# Side-chain changes in an antibody Fv directed at a 4Fe-4S ferredoxin-type protein

The site on this 4Fe-4S ferredoxin-type domain-containing protein consists mostly of loops, where aromatic and aliphatic side chains lie among basic residues and exposed backbone. A binder must cover the nonpolar groups without leaving their polar neighbours buried and unpaired. All structures and binding effects described here are computed, not measured, and may be mistaken.

Target: MAKVVIDELRCKGCALCTAACPHGLLQLRRTISRQGFFPVELSSDKQDRCTSCALCAQMCPDLAISVFRKKKSE

Starting Fv: VH: EVQLVQSGAEVKKPGSSVKVSCKASGGSFYRKWISWVRQAPGQGLEWMGAIFPVIGMTLYAQKFQGRVTITADESTSTAYMELSSLRSEDTAVYYCARAGGGPLELLYWGQGTLVTVSS VL: NFMLTQPHSVSESPGKTVTISCTRSSGSLGYKILQWYQQRPGSAPTTVIYEGSKRPSGVPDRFSGSIDSSSNSASLTISGLKTEDEADYYCQSRDSSSIPLVFGGGTKLTVL

Numbering is sequential along each chain and follows no antibody scheme. Binder residues are marked VH or VL. Each step is made on, and compared with, the best design so far, called the reference.

In the starting model, VH R31 hydrogen-bonds to the backbone of target C14 and rests against target L16. VH F52, I55 and M57 surround target L28, and the VH T58 backbone hydrogen-bonds to target R30. VH W33, L59 and P103 converge on target F38, while VL K32, R94 and I99 meet target Q35, I32 and R30, respectively.

## Step 1: VH P103I + VH L104F

Relative to the reference, VH P103I + L104F is predicted to bind far worse. In CDR-H3, the proline lies against target G36, F37 and F38, and the leucine grazes F38. The variant cannot be placed reliably on the target. Losing the rigid proline may reshape the loop, although the two changes are not separated.

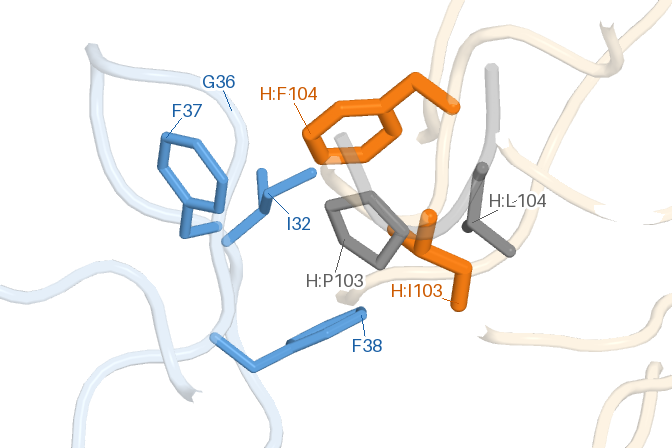
VH P103I + L104F is overlaid on the reference pose near target I32, G36, F37 and F38, with old side chains gray, new ones orange and target residues blue. Throughout, dashed lines are the polar contacts of just the one model drawn; the text goes by what most predictions agree on, which may be fewer bonds.

## Step 2: VH L59N + VL S96A

The computed affinity of VH L59N + VL S96A is far lower than that of the reference. The CDR-H2 leucine contacts target F38, whereas the CDR-L3 serine only brushes target T31, I32 and S33. No dependable binding mode emerges, and neither change can be blamed alone.

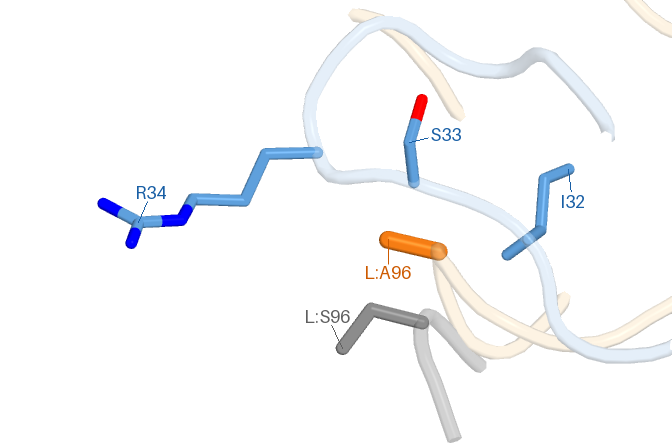
VL S96A is overlaid on the reference pose beside target I32, S33 and R34.

## Step 3: VH L59E

The modelled interface after VH L59E is much less stable. Leucine offers target F38 a nonpolar surface, and with glutamate the pose becomes uncertain. This isolated change suggests that a polar group is poorly accommodated beside the ring, which also fits step 2.

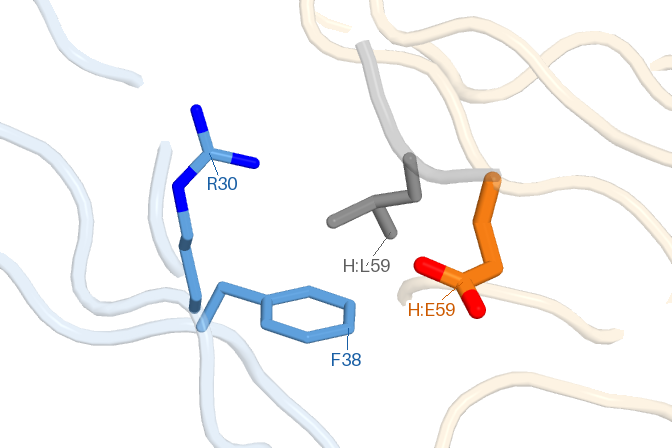
VH L59E is shown with target R30 and F38.

## Step 4: VH L59D + VL S97L

The predicted interface for VH L59D + VL S97L is far worse than that of the reference. A carboxylate again replaces the leucine at target F38, while a larger side chain replaces the CDR-L3 serine that skims target T31. The new contacts are unresolved, but by analogy with step 3, aspartate alone could account for the loss.

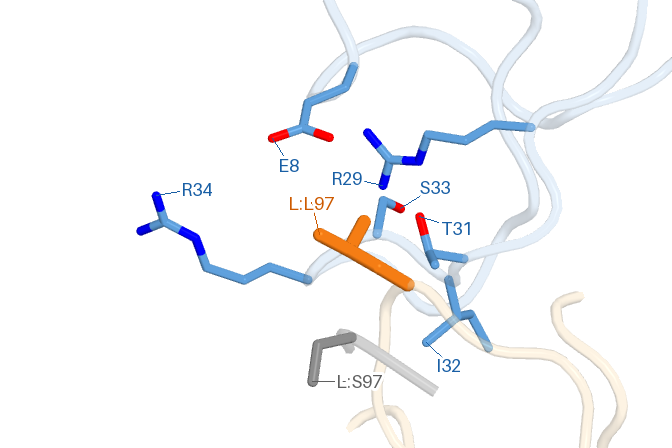
VL S97L is overlaid on the reference pose near target T31, I32, S33 and neighbouring residues.

## Step 5: VL S97F

VL S97F is likely a large setback for predicted binding. The serine makes only marginal contact with target T31, yet phenylalanine leaves the complex without a well-defined arrangement. Lost contact hardly explains this, though the ring may crowd the interface or disturb CDR-L3.

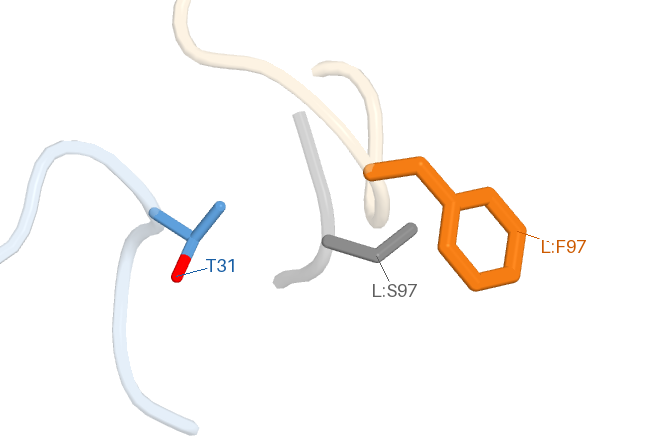
VL S97F is overlaid on the reference pose beside target T31.

## Step 6: VH F52L + VH P103L

Compared with the reference, VH F52L + P103L is expected to bind much more weakly. The phenylalanine covers target C14 and L28, and the proline spans target G36 to F38. The variant has no reliable pose. Both replacements are nonpolar, so shape or rigidity probably matters at one or both positions.

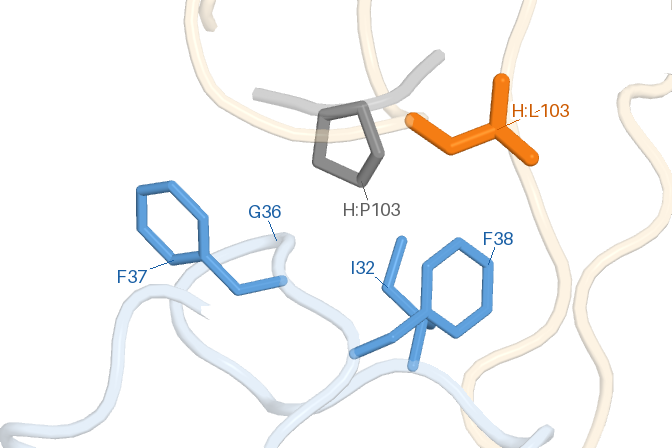
VH P103L is overlaid on the reference pose near target I32, G36, F37 and F38.

## Step 7: VH L59N + VH G101E

VH L59N + G101E has far lower predicted affinity than the reference. It replaces the leucine against target F38 and a CDR-H3 glycine that just reaches target F37, and its contacts cannot be assigned. Every variant with a polar VH residue 59 has fared poorly, so this pair says little about the glutamate.

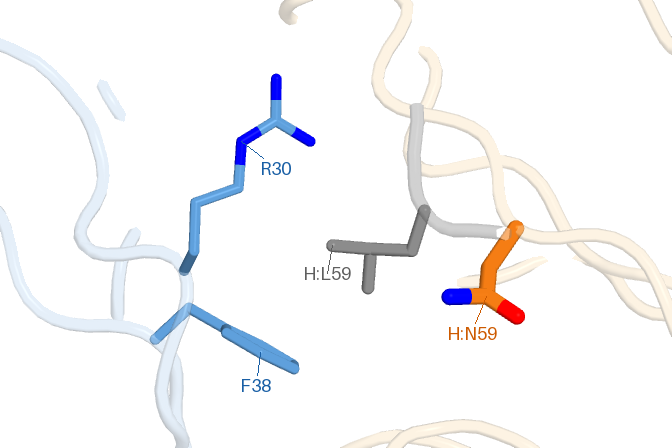
VH L59N is shown with target R30 and F38.

## Step 8: VL S97W

After VL S97W, the computed interface is much less stable. An indole replaces the small serine at the edge of target T31, and the model settles on no clear placement. Together with step 5, this suggests that the position cannot accommodate an aromatic ring.

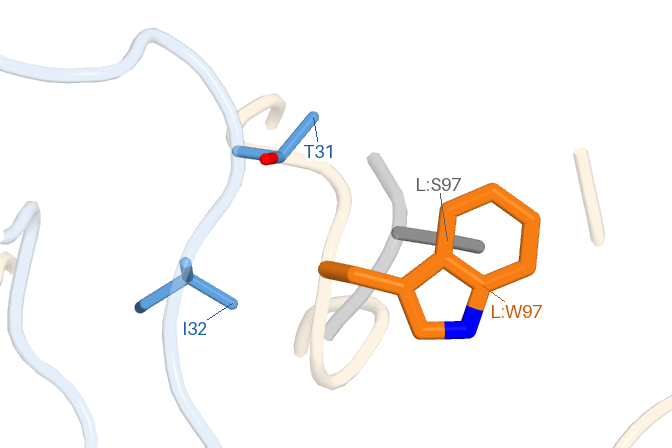
VL S97W is overlaid on the reference pose beside target T31 and I32.

## Step 9: VH G102K

The predicted interface for VH G102K is better than that of the reference. Glycine scarcely reaches target G36 and F37. Lysine lies along target Q35, G36 and F37 and hydrogen-bonds to the Q35 backbone, while VH P103 gives up its contact with target G36. A long aliphatic stem with a polar tip plausibly suits this mixture of ring surface and exposed backbone. The variant becomes the reference.

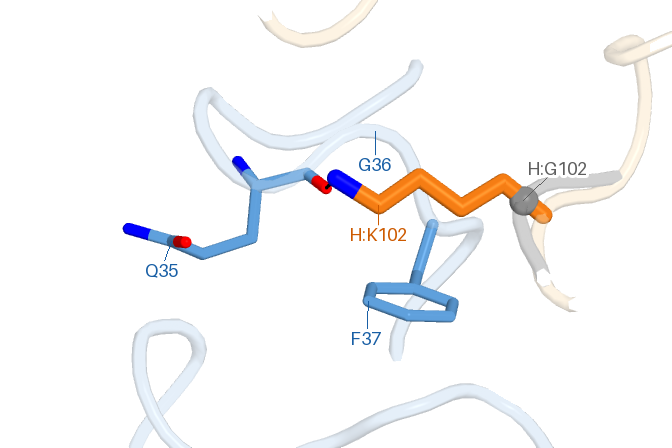
VH G102K is shown with target Q35, G36 and F37.

## Step 10: VH W33Y + VH K102G

VH W33Y + K102G is predicted to be a major setback. It removes the lysine bonded to target Q35 and shrinks the CDR-H1 ring against target F38, leaving no trustworthy pose. Because the starting design has a defined interface with glycine at VH 102, the tyrosine probably contributes to the loss.

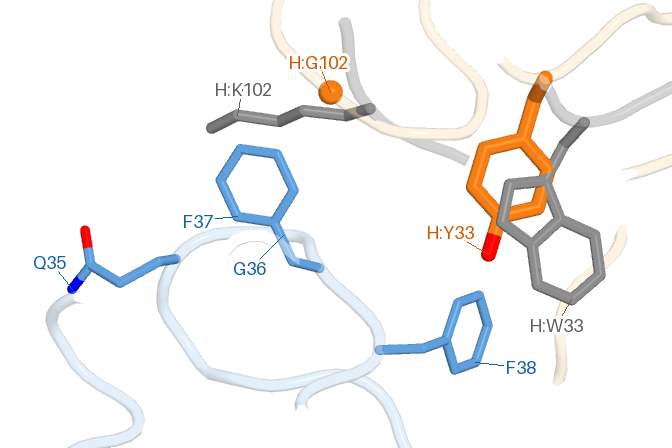
VH W33Y + K102G is shown with target Q35, G36, F37 and F38.

## Step 11: VH K102G + VL R94S

Relative to the reference, VH K102G + VL R94S is modelled to bind far worse. Glycine forfeits the hydrogen bond to target Q35 and only skims G36 and F37. In CDR-L3, serine retains little of arginine's contact with target I32. VH P103 regains target G36, and target A15 passes from VH I55 to VH F52. Step 9 implies that losing lysine explains at least part of the decline.

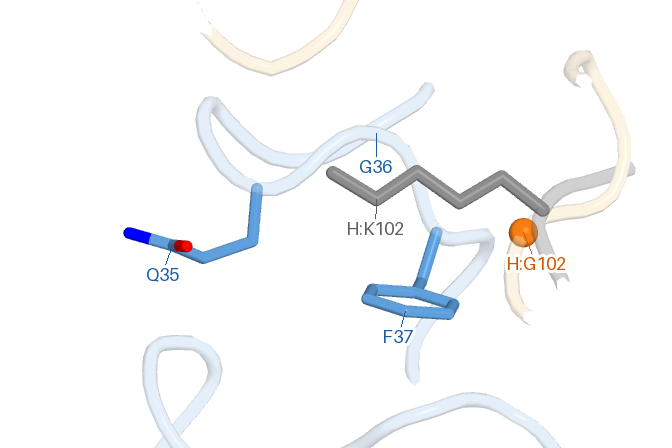
VH K102G is shown with target Q35, G36 and F37.

## Step 12: VL R94F + VL S97N

The expected affinity of VL R94F + S97N is higher than that of the reference. Phenylalanine keeps the contact with target I32 and extends to G36. Asparagine loses serine's faint contact with target T31 and finds no lasting partner, and VL K32 releases target Q35. Added nonpolar coverage or one less positive charge near a basic loop may help, but neither change is isolated. Both are carried forward.

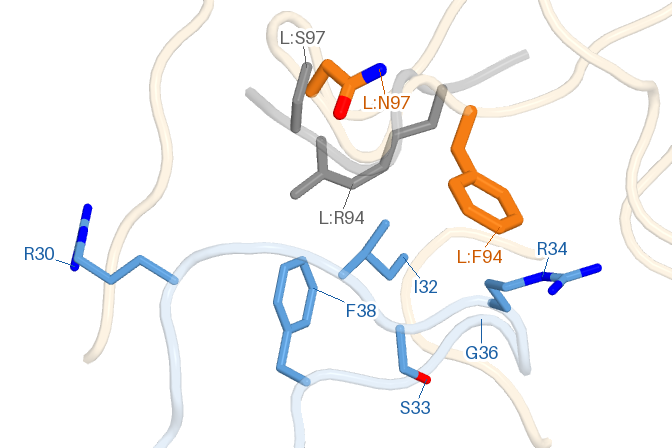
VL R94F + S97N is shown with target I32, G36 and surrounding residues.

## Step 13: VH G101L + VH L104Y

The modelled interface after VH G101L + L104Y is far less stable. Leucine engages target F37 as faintly as glycine does. VH L104 rests on target I32 in the reference, and tyrosine adds G36. However, VH P103 loses target F37 and VL F94 loses target G36, suggesting that the extra bulk displaces neighbours. The reference is retained.

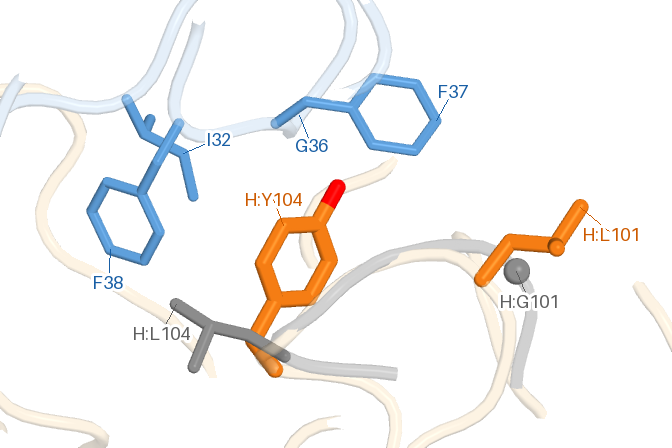
VH G101L + L104Y is shown with target I32, G36, F37 and F38.

## Step 14: VH W33L

The computed interface for VH W33L is much poorer than that of the reference. Tryptophan sits against target F38, which leucine hardly reaches. VH M57, L59 and P103 gain contacts with target F38, R30 and G36, respectively, but VH F52 loses target C14 and VH I55 loses target A15. As in step 10, a smaller side chain appears unable to replace the broad indole.

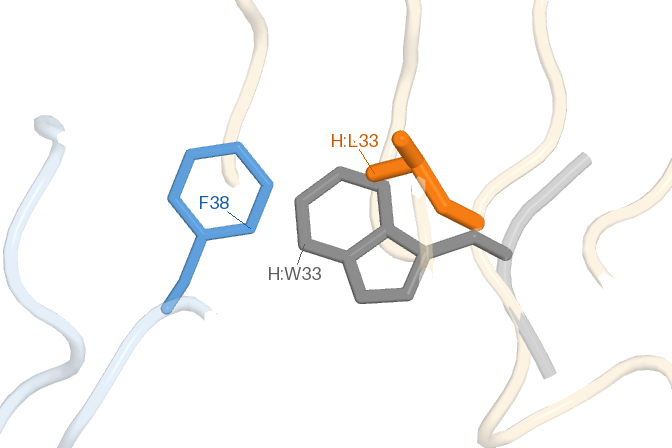
VH W33L is shown with target F38.

## Step 15: VH G101E + VL F94A

VH G101E + VL F94A is likely an improvement in predicted binding. Where glycine only grazes target F37, glutamate lies against the ring and forms a salt bridge with target K12. Alanine gives up target G36 and most of the contact with I32, but VL I33 now covers target G36 and VH L59 gains target R30. The salt bridge is a plausible cause, although the changes are not separated. Its benefit in step 7 may be masked by VH L59N. Both changes are kept.

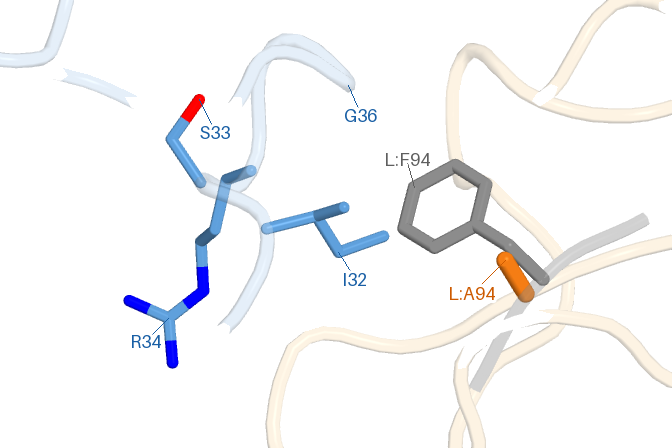
VL F94A is shown with target I32, S33, R34 and G36.

## The design with VH G101E + VH G102K + VL R94A + VL S97N

The step 15 variant is the best overall. It is predicted to bind far better than the start, and its interface is modelled with confidence.

Final Fv: VH: EVQLVQSGAEVKKPGSSVKVSCKASGGSFYRKWISWVRQAPGQGLEWMGAIFPVIGMTLYAQKFQGRVTITADESTSTAYMELSSLRSEDTAVYYCARAGEKPLELLYWGQGTLVTVSS VL: NFMLTQPHSVSESPGKTVTISCTRSSGSLGYKILQWYQQRPGSAPTTVIYEGSKRPSGVPDRFSGSIDSSSNSASLTISGLKTEDEADYYCQSADSNSIPLVFGGGTKLTVL

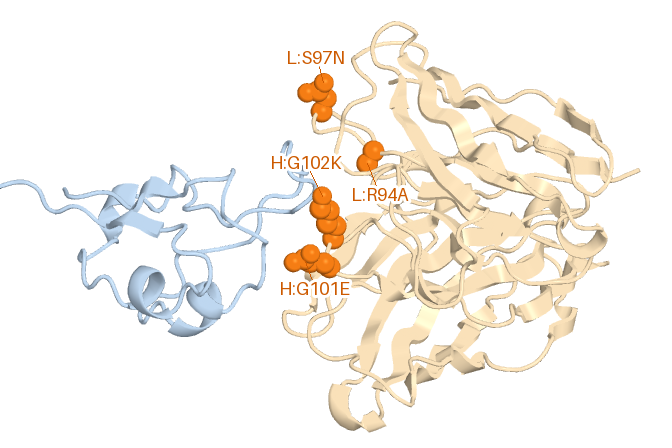
The whole complex is shown with the target pale blue, the binder pale orange and side chains that differ from the start as orange spheres.

## What the target wants from a binder

The predictions favor a nonpolar core supplied mainly by VH. Tryptophan at VH 33, leucine at VH 59 and proline at VH 103 surround target F38, while VH F52, I55 and M57 cover target L28. VH R31 and T58 add hydrogen bonds. Single changes support VH W33 and L59, whereas the evidence for VH F52, P103 and L104 comes only from pairs.

Beside this core, the predictions favor long charged side chains that both lie against target F37 and reach a polar partner. Lysine at VH 102 reaches the target Q35 backbone, and glutamate at VH 101, less directly supported, reaches target K12. VL 94 has no clear size requirement, since both phenylalanine and alanine occur in improved variants.

The predictions disfavor polar residues at VH 59, smaller side chains at VH 33, glycine at VH 102 and aromatic rings at VL 97. More tentatively, they also argue against replacing VH P103 or placing a ring at VH 104.